# Mutating a minibinder against Clostridium Syd

The target is the Syd protein from Clostridium, possibly a single domain of it.

Target sequence: MNIKDGMGEFFEKMLTGYEQTSQGLPMRPKTSIDKGEIFVGKENEDGWSRWKPIKKDTKEEFKNIENLLSITINNDIKEYFNSYWFLELKGDFKKKTITLEPVIPGRELKKFERKLKGYIEVHDGNNKYIPIGSEANTGYLIVMENSTGIIKLENHDTGKFRSISENLYELIANLEPVVIDFED

Starting binder: MATITITVEVDEEMKEDIQELKEYLKAFGGSLETKDGKAKITLPADVITIKVSKKNGKYSVASIKAKPKNKIKPKNKKRIEIALFQFLGFPKLV

Backbone model:
Amino acid sequence: MNIKDGMGEFFEKMLTGYEQTSQGLPMRPKTSIDKGEIFVGKENEDGWSRWKPIKKDTKEEFKNIENLLSITINNDIKEYFNSYWFLELKGDFKKKTITLEPVIPGRELKKFERKLKGYIEVHDGNNKYIPIGSEANTGYLIVMENSTGIIKLENHDTGKFRSISENLYELIANLEPVVIDFED
Amino acid sequence: MATITITVEVDEEMKEDIQELKEYLKAFGGSLETKDGKAKITLPADVITIKVSKKNGKYSVASIKAKPKNKIKPKNKKRIEIALFQFLGFPKLV
Repeated sequence: MNIKDGMGEFFEKMLTGYEQTSQGLPMRPKTSIDKGEIFVGKENEDGWSRWKPIKKDTKEEFKNIENLLSITINNDIKEYFNSYWFLELKGDFKKKTITLEPVIPGRELKKFERKLKGYIEVHDGNNKYIPIGSEANTGYLIVMENSTGIIKLENHDTGKFRSISENLYELIANLEPVVIDFED
Repeated sequence: MATITITVEVDEEMKEDIQELKEYLKAFGGSLETKDGKAKITLPADVITIKVSKKNGKYSVASIKAKPKNKIKPKNKKRIEIALFQFLGFPKLV
């Protein structure tokens, strides 16, 4: 089982859950700069539009980021960014609510690169970890230890790390999608 | 109503992200104003908690947590979390 398969299973569960809601699909605001292919149907009166994940047929190159930051990014992260276009990957995992980095058409690696640069800067040049998301209840960071692929929770207040998953596939495979009925 | 205000450094590469964030913030009664390479972000204090960290004499946004409230629609909480996480990863505070 690979990252793409795990993401596919997650999105299938997510879409099945949303079929039970009033709007039938996940929703998010469509801004003036958003590209339209991922959006489904018309915006509602509040400017929200339904969307669904799309299998990605392009491949992002990480060489420029790797050269700029003097790292070799773990292949699991490369596969993650090259599997789907999607606006949200949010799920419950062992009493945590985890949100992973979205892969948004037109923004590809831009936000990821900015976050990684900023992360390394605030950690005094330490490039051992790669931020890939956050935990909603605490605001703590979800990071990958780049060399091992181990997923950790970083408490930014204490600087301590705690392993939460052996790898990105296992994390994604064990997420239960957060489904929201937007009609309410 | 009490508000939280933060000011972060921004550059030209962030122009589209700033516009996206400005549009998202309106949904929560917030605002974003830019001037002289800085973005001033204002939010209702009863909607979010912002944690900051200090390293080497500089402050950065470490995390943002939406406060649960009976009146807050799930879409508004989700909009805050998505926009702030996507934009405010590790901006330099002013």

All structures and changes in binding described here are computed predictions, not measurements.

## Trial 1: S63L/K75I

Binder loop residue S63 rests against target G139, while K75 forms a salt bridge with target D46 and touches W48 and F182. Predicted affinity is essentially unchanged, so the starting binder remains the parent sequence. Neither replacement finds a steady contact, but the binder shifts and its F28 meets target W48, perhaps compensating.

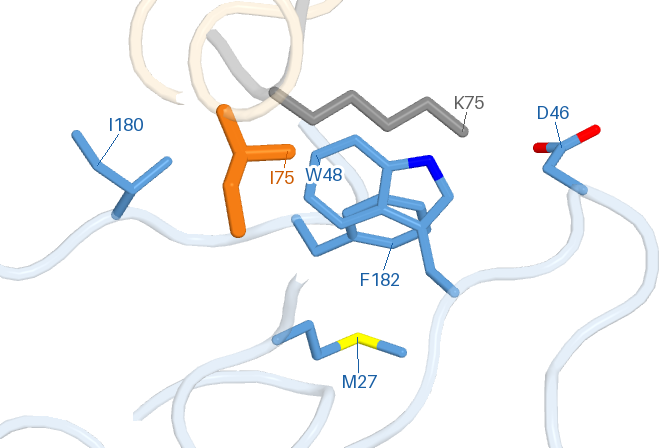
K75I near target D46, W48 and F182, with the old side chain gray, the new one orange and target residues blue. Only one of the repeated predictions is pictured each time, with dashes for its possible hydrogen bonds; only those that persist from model to model count as bonds in the text.

## Trial 2: P74F

P74, in a binder loop, has no steady contact with the target. The modelled interface improves, and this variant becomes the parent sequence. In a shifted pose, F74 lies against target I180 and F182. Covering this hydrophobic pair probably helps.

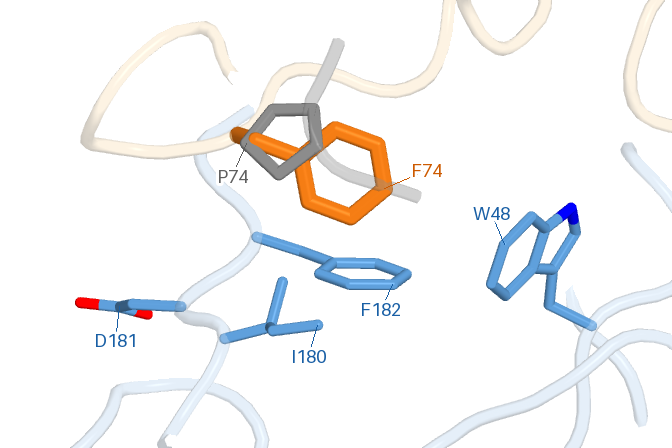
P74F beside target W48, I180, D181 and F182.

## Trial 3: E81L

The binder's loop residue E81 sits against target A136. Leucine is predicted to be severely damaging and is not kept. The binder can no longer be placed reliably. That small contact hardly explains the loss, though the site may need a polar side chain.

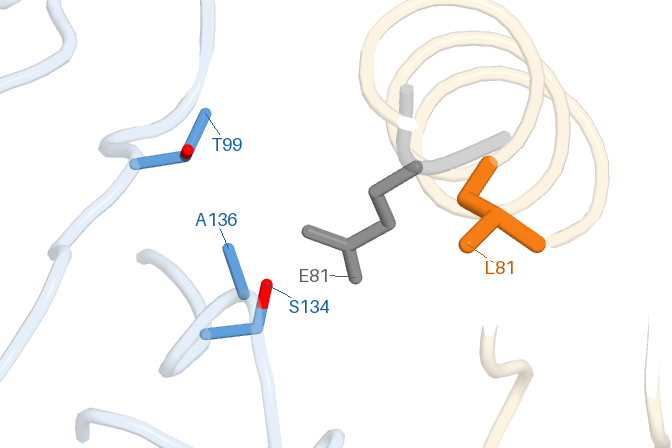
E81L near target T99, S134 and A136.

## Trial 4: F28A/K65E

F28, on the binder's first helix, touches target W48, and loop residue K65 hydrogen-bonds to the backbone of target A136. The pair underperforms in silico and is dropped. The pose moves, A28 has no steady partner, and E65 only grazes A136. Losing either the aromatic packing or lysine's hydrogen-bond donor could be responsible.

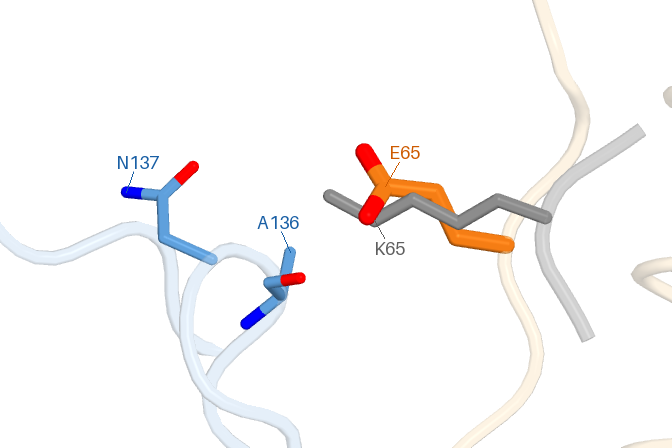
K65E next to target A136 and N137.

## Trial 5: G89Y

Binder loop residue G89 just brushes target R114 and K115. Predicted affinity is much lower, and the parent sequence stands. No dependable pose emerges. There may be no room for a ring, or the loop may need glycine's backbone freedom.

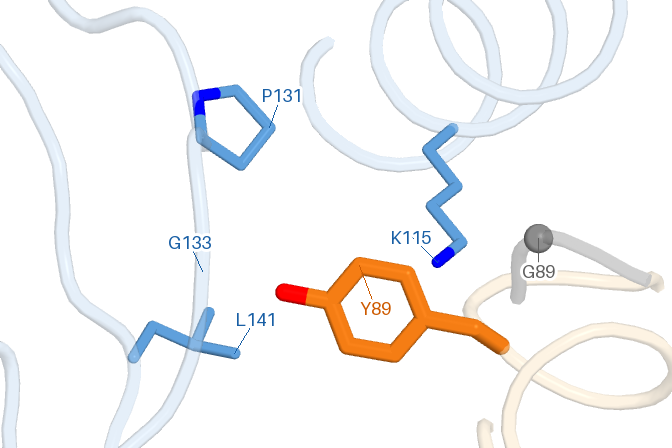
G89Y with target K115, P131, G133 and L141.

## Trial 6: K51Q/K71Y

Both lysines sit in binder loops: K51 contacts target T138 and H156, while K71 touches target D46 and forms a salt bridge with E45. The mutations are predicted to weaken binding sharply and are discarded. The binder's placement becomes uncertain. Removing positive charge near target acids is a plausible cause, but neither mutation is tested alone.

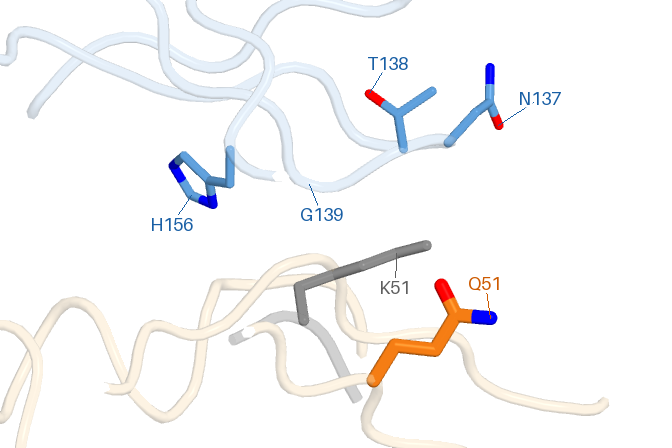
K51Q near target N137, T138, G139 and H156.

## Trial 7: Y24L

Y24, on the binder's first helix, leans on target R28 and P29. The modelled interface deteriorates badly, so tyrosine stays. L24 reaches target P29 and T31 but not R28, and the shifted binder loses its A27 contacts with target P29 and W48. A flat ring against the arginine may help seat this helix.

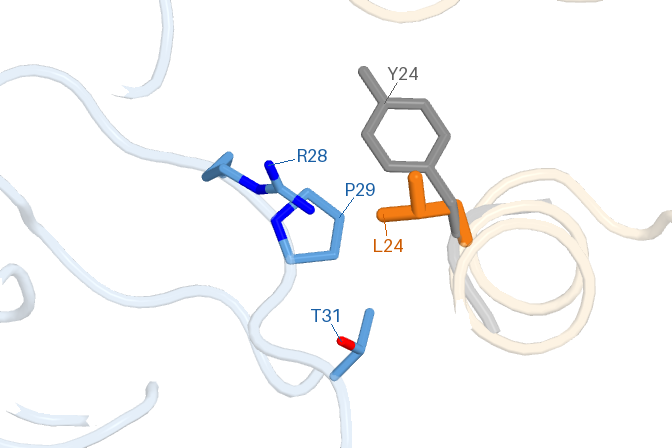
Y24L beside target R28, P29 and T31.

## Trial 8: A27G/F90L

Binder helix residue A27 touches target P29 and W48, and loop residue F90 covers target G118, Y119 and L141. Predicted affinity is lower, and neither mutation is kept. In the altered pose, G27 makes a backbone hydrogen bond to W48, while L90 only skims target K115. Reduced nonpolar packing at either site may explain the decline.

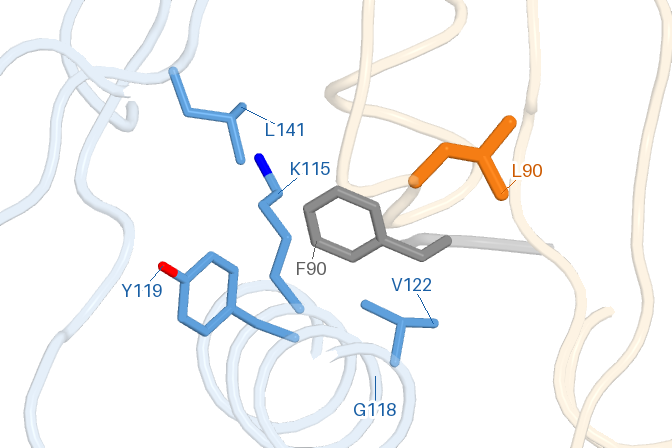
F90L among target K115, G118, Y119, V122 and L141.

## Trial 9: Y24I/F74K

Binder Y24 contacts target R28 and P29, and F74 contacts target I180 and F182. This variant underperforms heavily in silico, leaving the parent sequence unchanged. It has no reliable pose. Losing Y24 might suffice, given trial 7, although a charge beside the hydrophobic pair could also hurt.

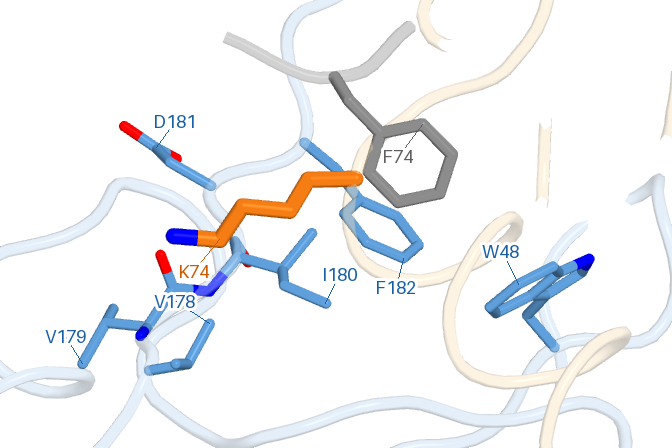
F74K, laid onto the parent sequence's pose, near target W48, I180 and F182.

## Trial 10: I80Y

I80, in a binder loop, nestles against target W48. Tyrosine is predicted to weaken binding and is set aside. Y80 makes no lasting target contact, binder I72 loses W48, and binder K71 loses its salt bridge to target E45. The larger ring may disturb the neighboring loop.

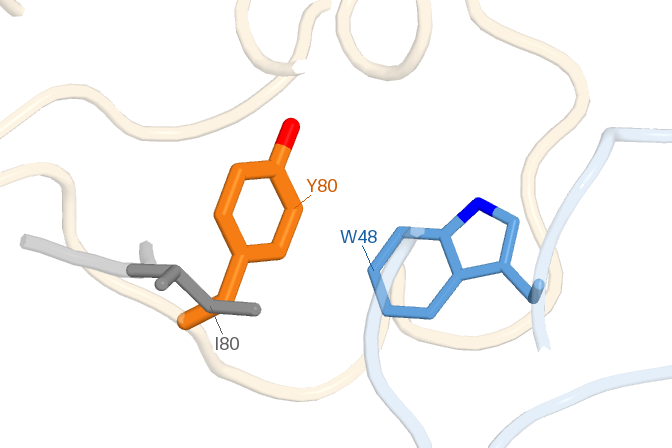
I80Y next to target W48.

## Trial 11: E13P/F90Y

The backbone of binder loop residue E13 hydrogen-bonds to target R114, while F90 rests on target G118, Y119 and L141. Predicted affinity is far lower, and the pair is dropped. Without a trustworthy pose, the cause is unclear: proline could distort the backbone, or the added hydroxyl could suit the nonpolar patch poorly.

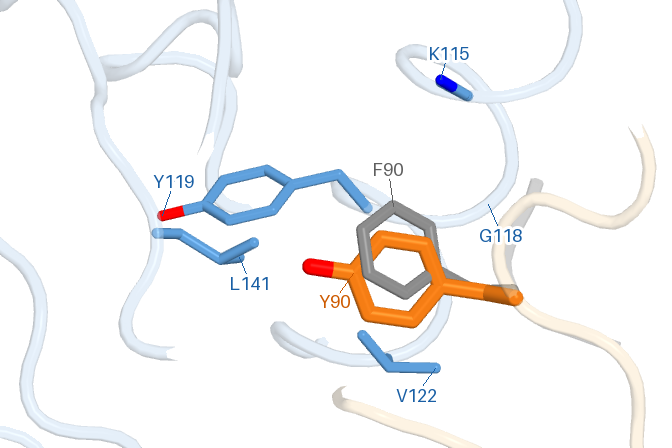
F90Y with target K115, G118, Y119, V122 and L141.

## Trial 12: E13D/A83S

Binder E13 has its backbone bond to target R114, and loop residue A83 has no steady target partner. Together the mutations are predicted to be advantageous, and both enter the parent sequence. D13 only brushes R114, as S83 does target S134. The benefit may be indirect, since binder V61 now meets target H156 and binder F87 gains a backbone hydrogen bond to target K111.

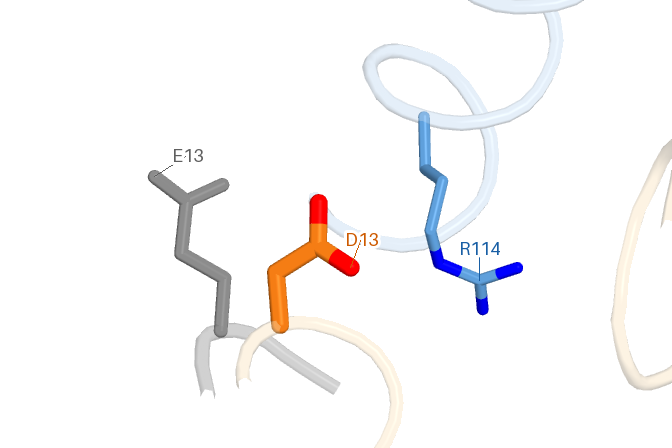
E13D beside target R114.

## Trial 13: S53P/P68L

In the binder's loops, S53 hydrogen-bonds to target H156 and P68 touches target W48. The pair is predicted to be tolerated, with little net change, and is not adopted. P53 touches H156 without the hydrogen bond, and L68 loses W48. New contacts from binder E16 and D17 may offset the losses.

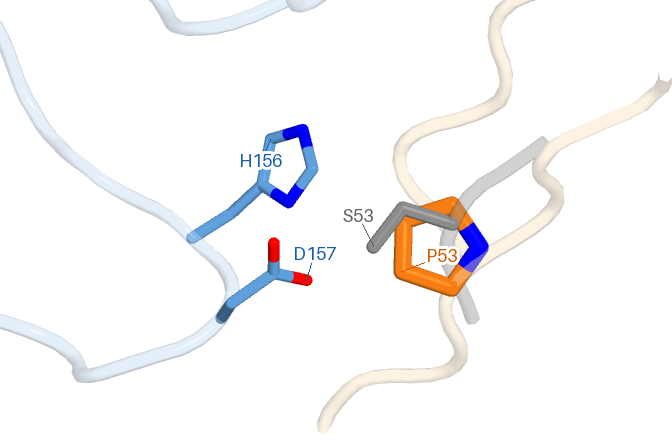
S53P near target H156 and D157.

## Trial 14: S53N/F90P

Binder S53 bonds to target H156, while F90 now spans target K115, G118, Y119, V122 and L141. The variant outperforms the parent sequence in silico and replaces it. N53 has a backbone hydrogen bond with H156 and touches target D157. P90 retains G118, Y119 and V122, and binder V61 gains target Y140. Proline may stiffen the loop while preserving nonpolar contact, but either mutation could supply the gain.

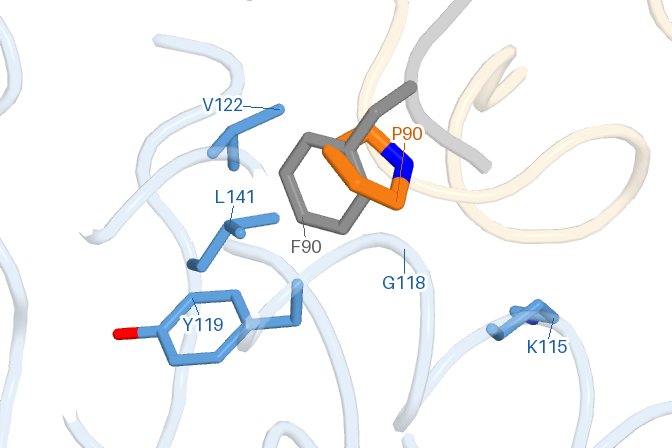
F90P among target K115, G118, Y119, V122 and L141.

## Trial 15: Q86G/K92R

Q86, in the binder's second helix, touches target P102 and makes backbone hydrogen bonds to K111 and K115. Binder loop residue K92 pairs with target E121 and contacts V122. The modelled interface deteriorates severely, and both mutations are discarded. The binder shifts, G86 disengages, and R92 bonds to target S134 near the like-charged K115. Glycine may loosen the helix, and trading a salt bridge for repulsion could add to the cost.

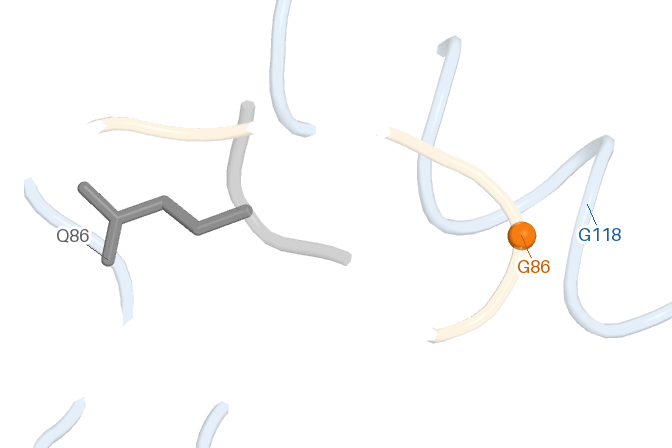
Q86G near target G118, with the old binder laid onto the new pose.

## Trial 16: I72P/F74P

Binder loop residue I72 touches target D46, W48 and F182, and F74 covers target I180 and F182. The two prolines are predicted to strengthen binding and are kept. P72 contacts target M27, W48 and F182, while binder N70 and K71 gain hydrogen bonds to D46. P74 holds I180 and F182, unlike the original proline here. This suggests that a suitably positioned loop needs no aromatic ring at 74.

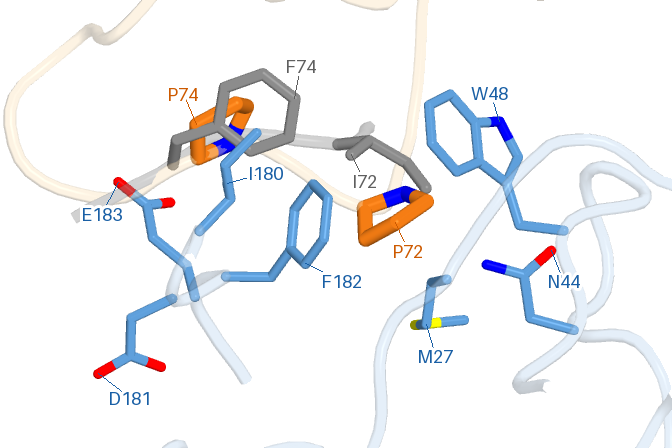
I72P/F74P with target M27, W48, I180 and F182.

## What this target wants from a binder

The best design comes from trial 16 and carries E13D/S53N/I72P/A83S/F90P, with position 74 back at proline. Its predicted affinity is much higher than the starting binder's, and its interface is modelled with confidence.

Final binder: MATITITVEVDEDMKEDIQELKEYLKAFGGSLETKDGKAKITLPADVITIKVNKKNGKYSVASIKAKPKNKPKPKNKKRIEISLFQFLGPPKLV

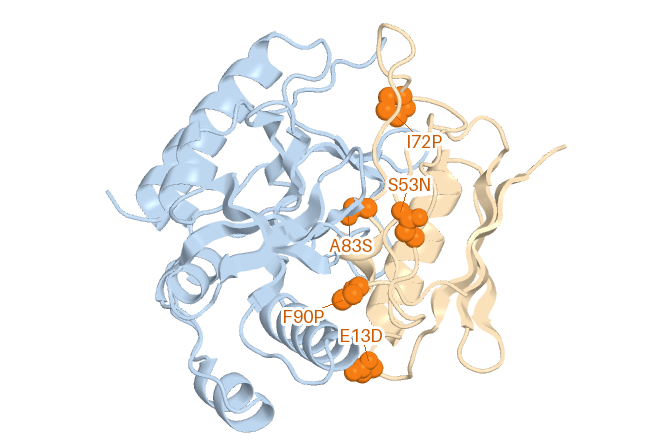
The final complex, with the target pale blue, the binder pale orange and side chains that differ from the start as orange spheres.

The predictions favor nonpolar cover for target W48, I180 and F182, supplied by binder A27, F28, P68, P72, P74 and I80. Nearby, they favor the ring of binder Y24 against target R28 and P29. At target Y119, a compact proline at binder position 90 can serve.

The favored polar contacts match the target's charges. Binder E16, D17 and E20, never mutated here, face a basic patch of target R28, R107, K111 and R114. Binder E81 pairs with target K90, and binder K58, K75 and K92 with target D124, D181 and E121. The second helix offers backbone hydrogen bonds to target K111, R114 and K115, while binder N53, Y59 and V61 gather around target H156.

The clearest mutations to avoid are those predicted to be damaging alone: Y24L, I80Y, E81L and G89Y. Paired mutations also argue, less directly, against glycine in the binder's helices, removing its loop lysines at 51 and 71, and leucine or tyrosine at 90.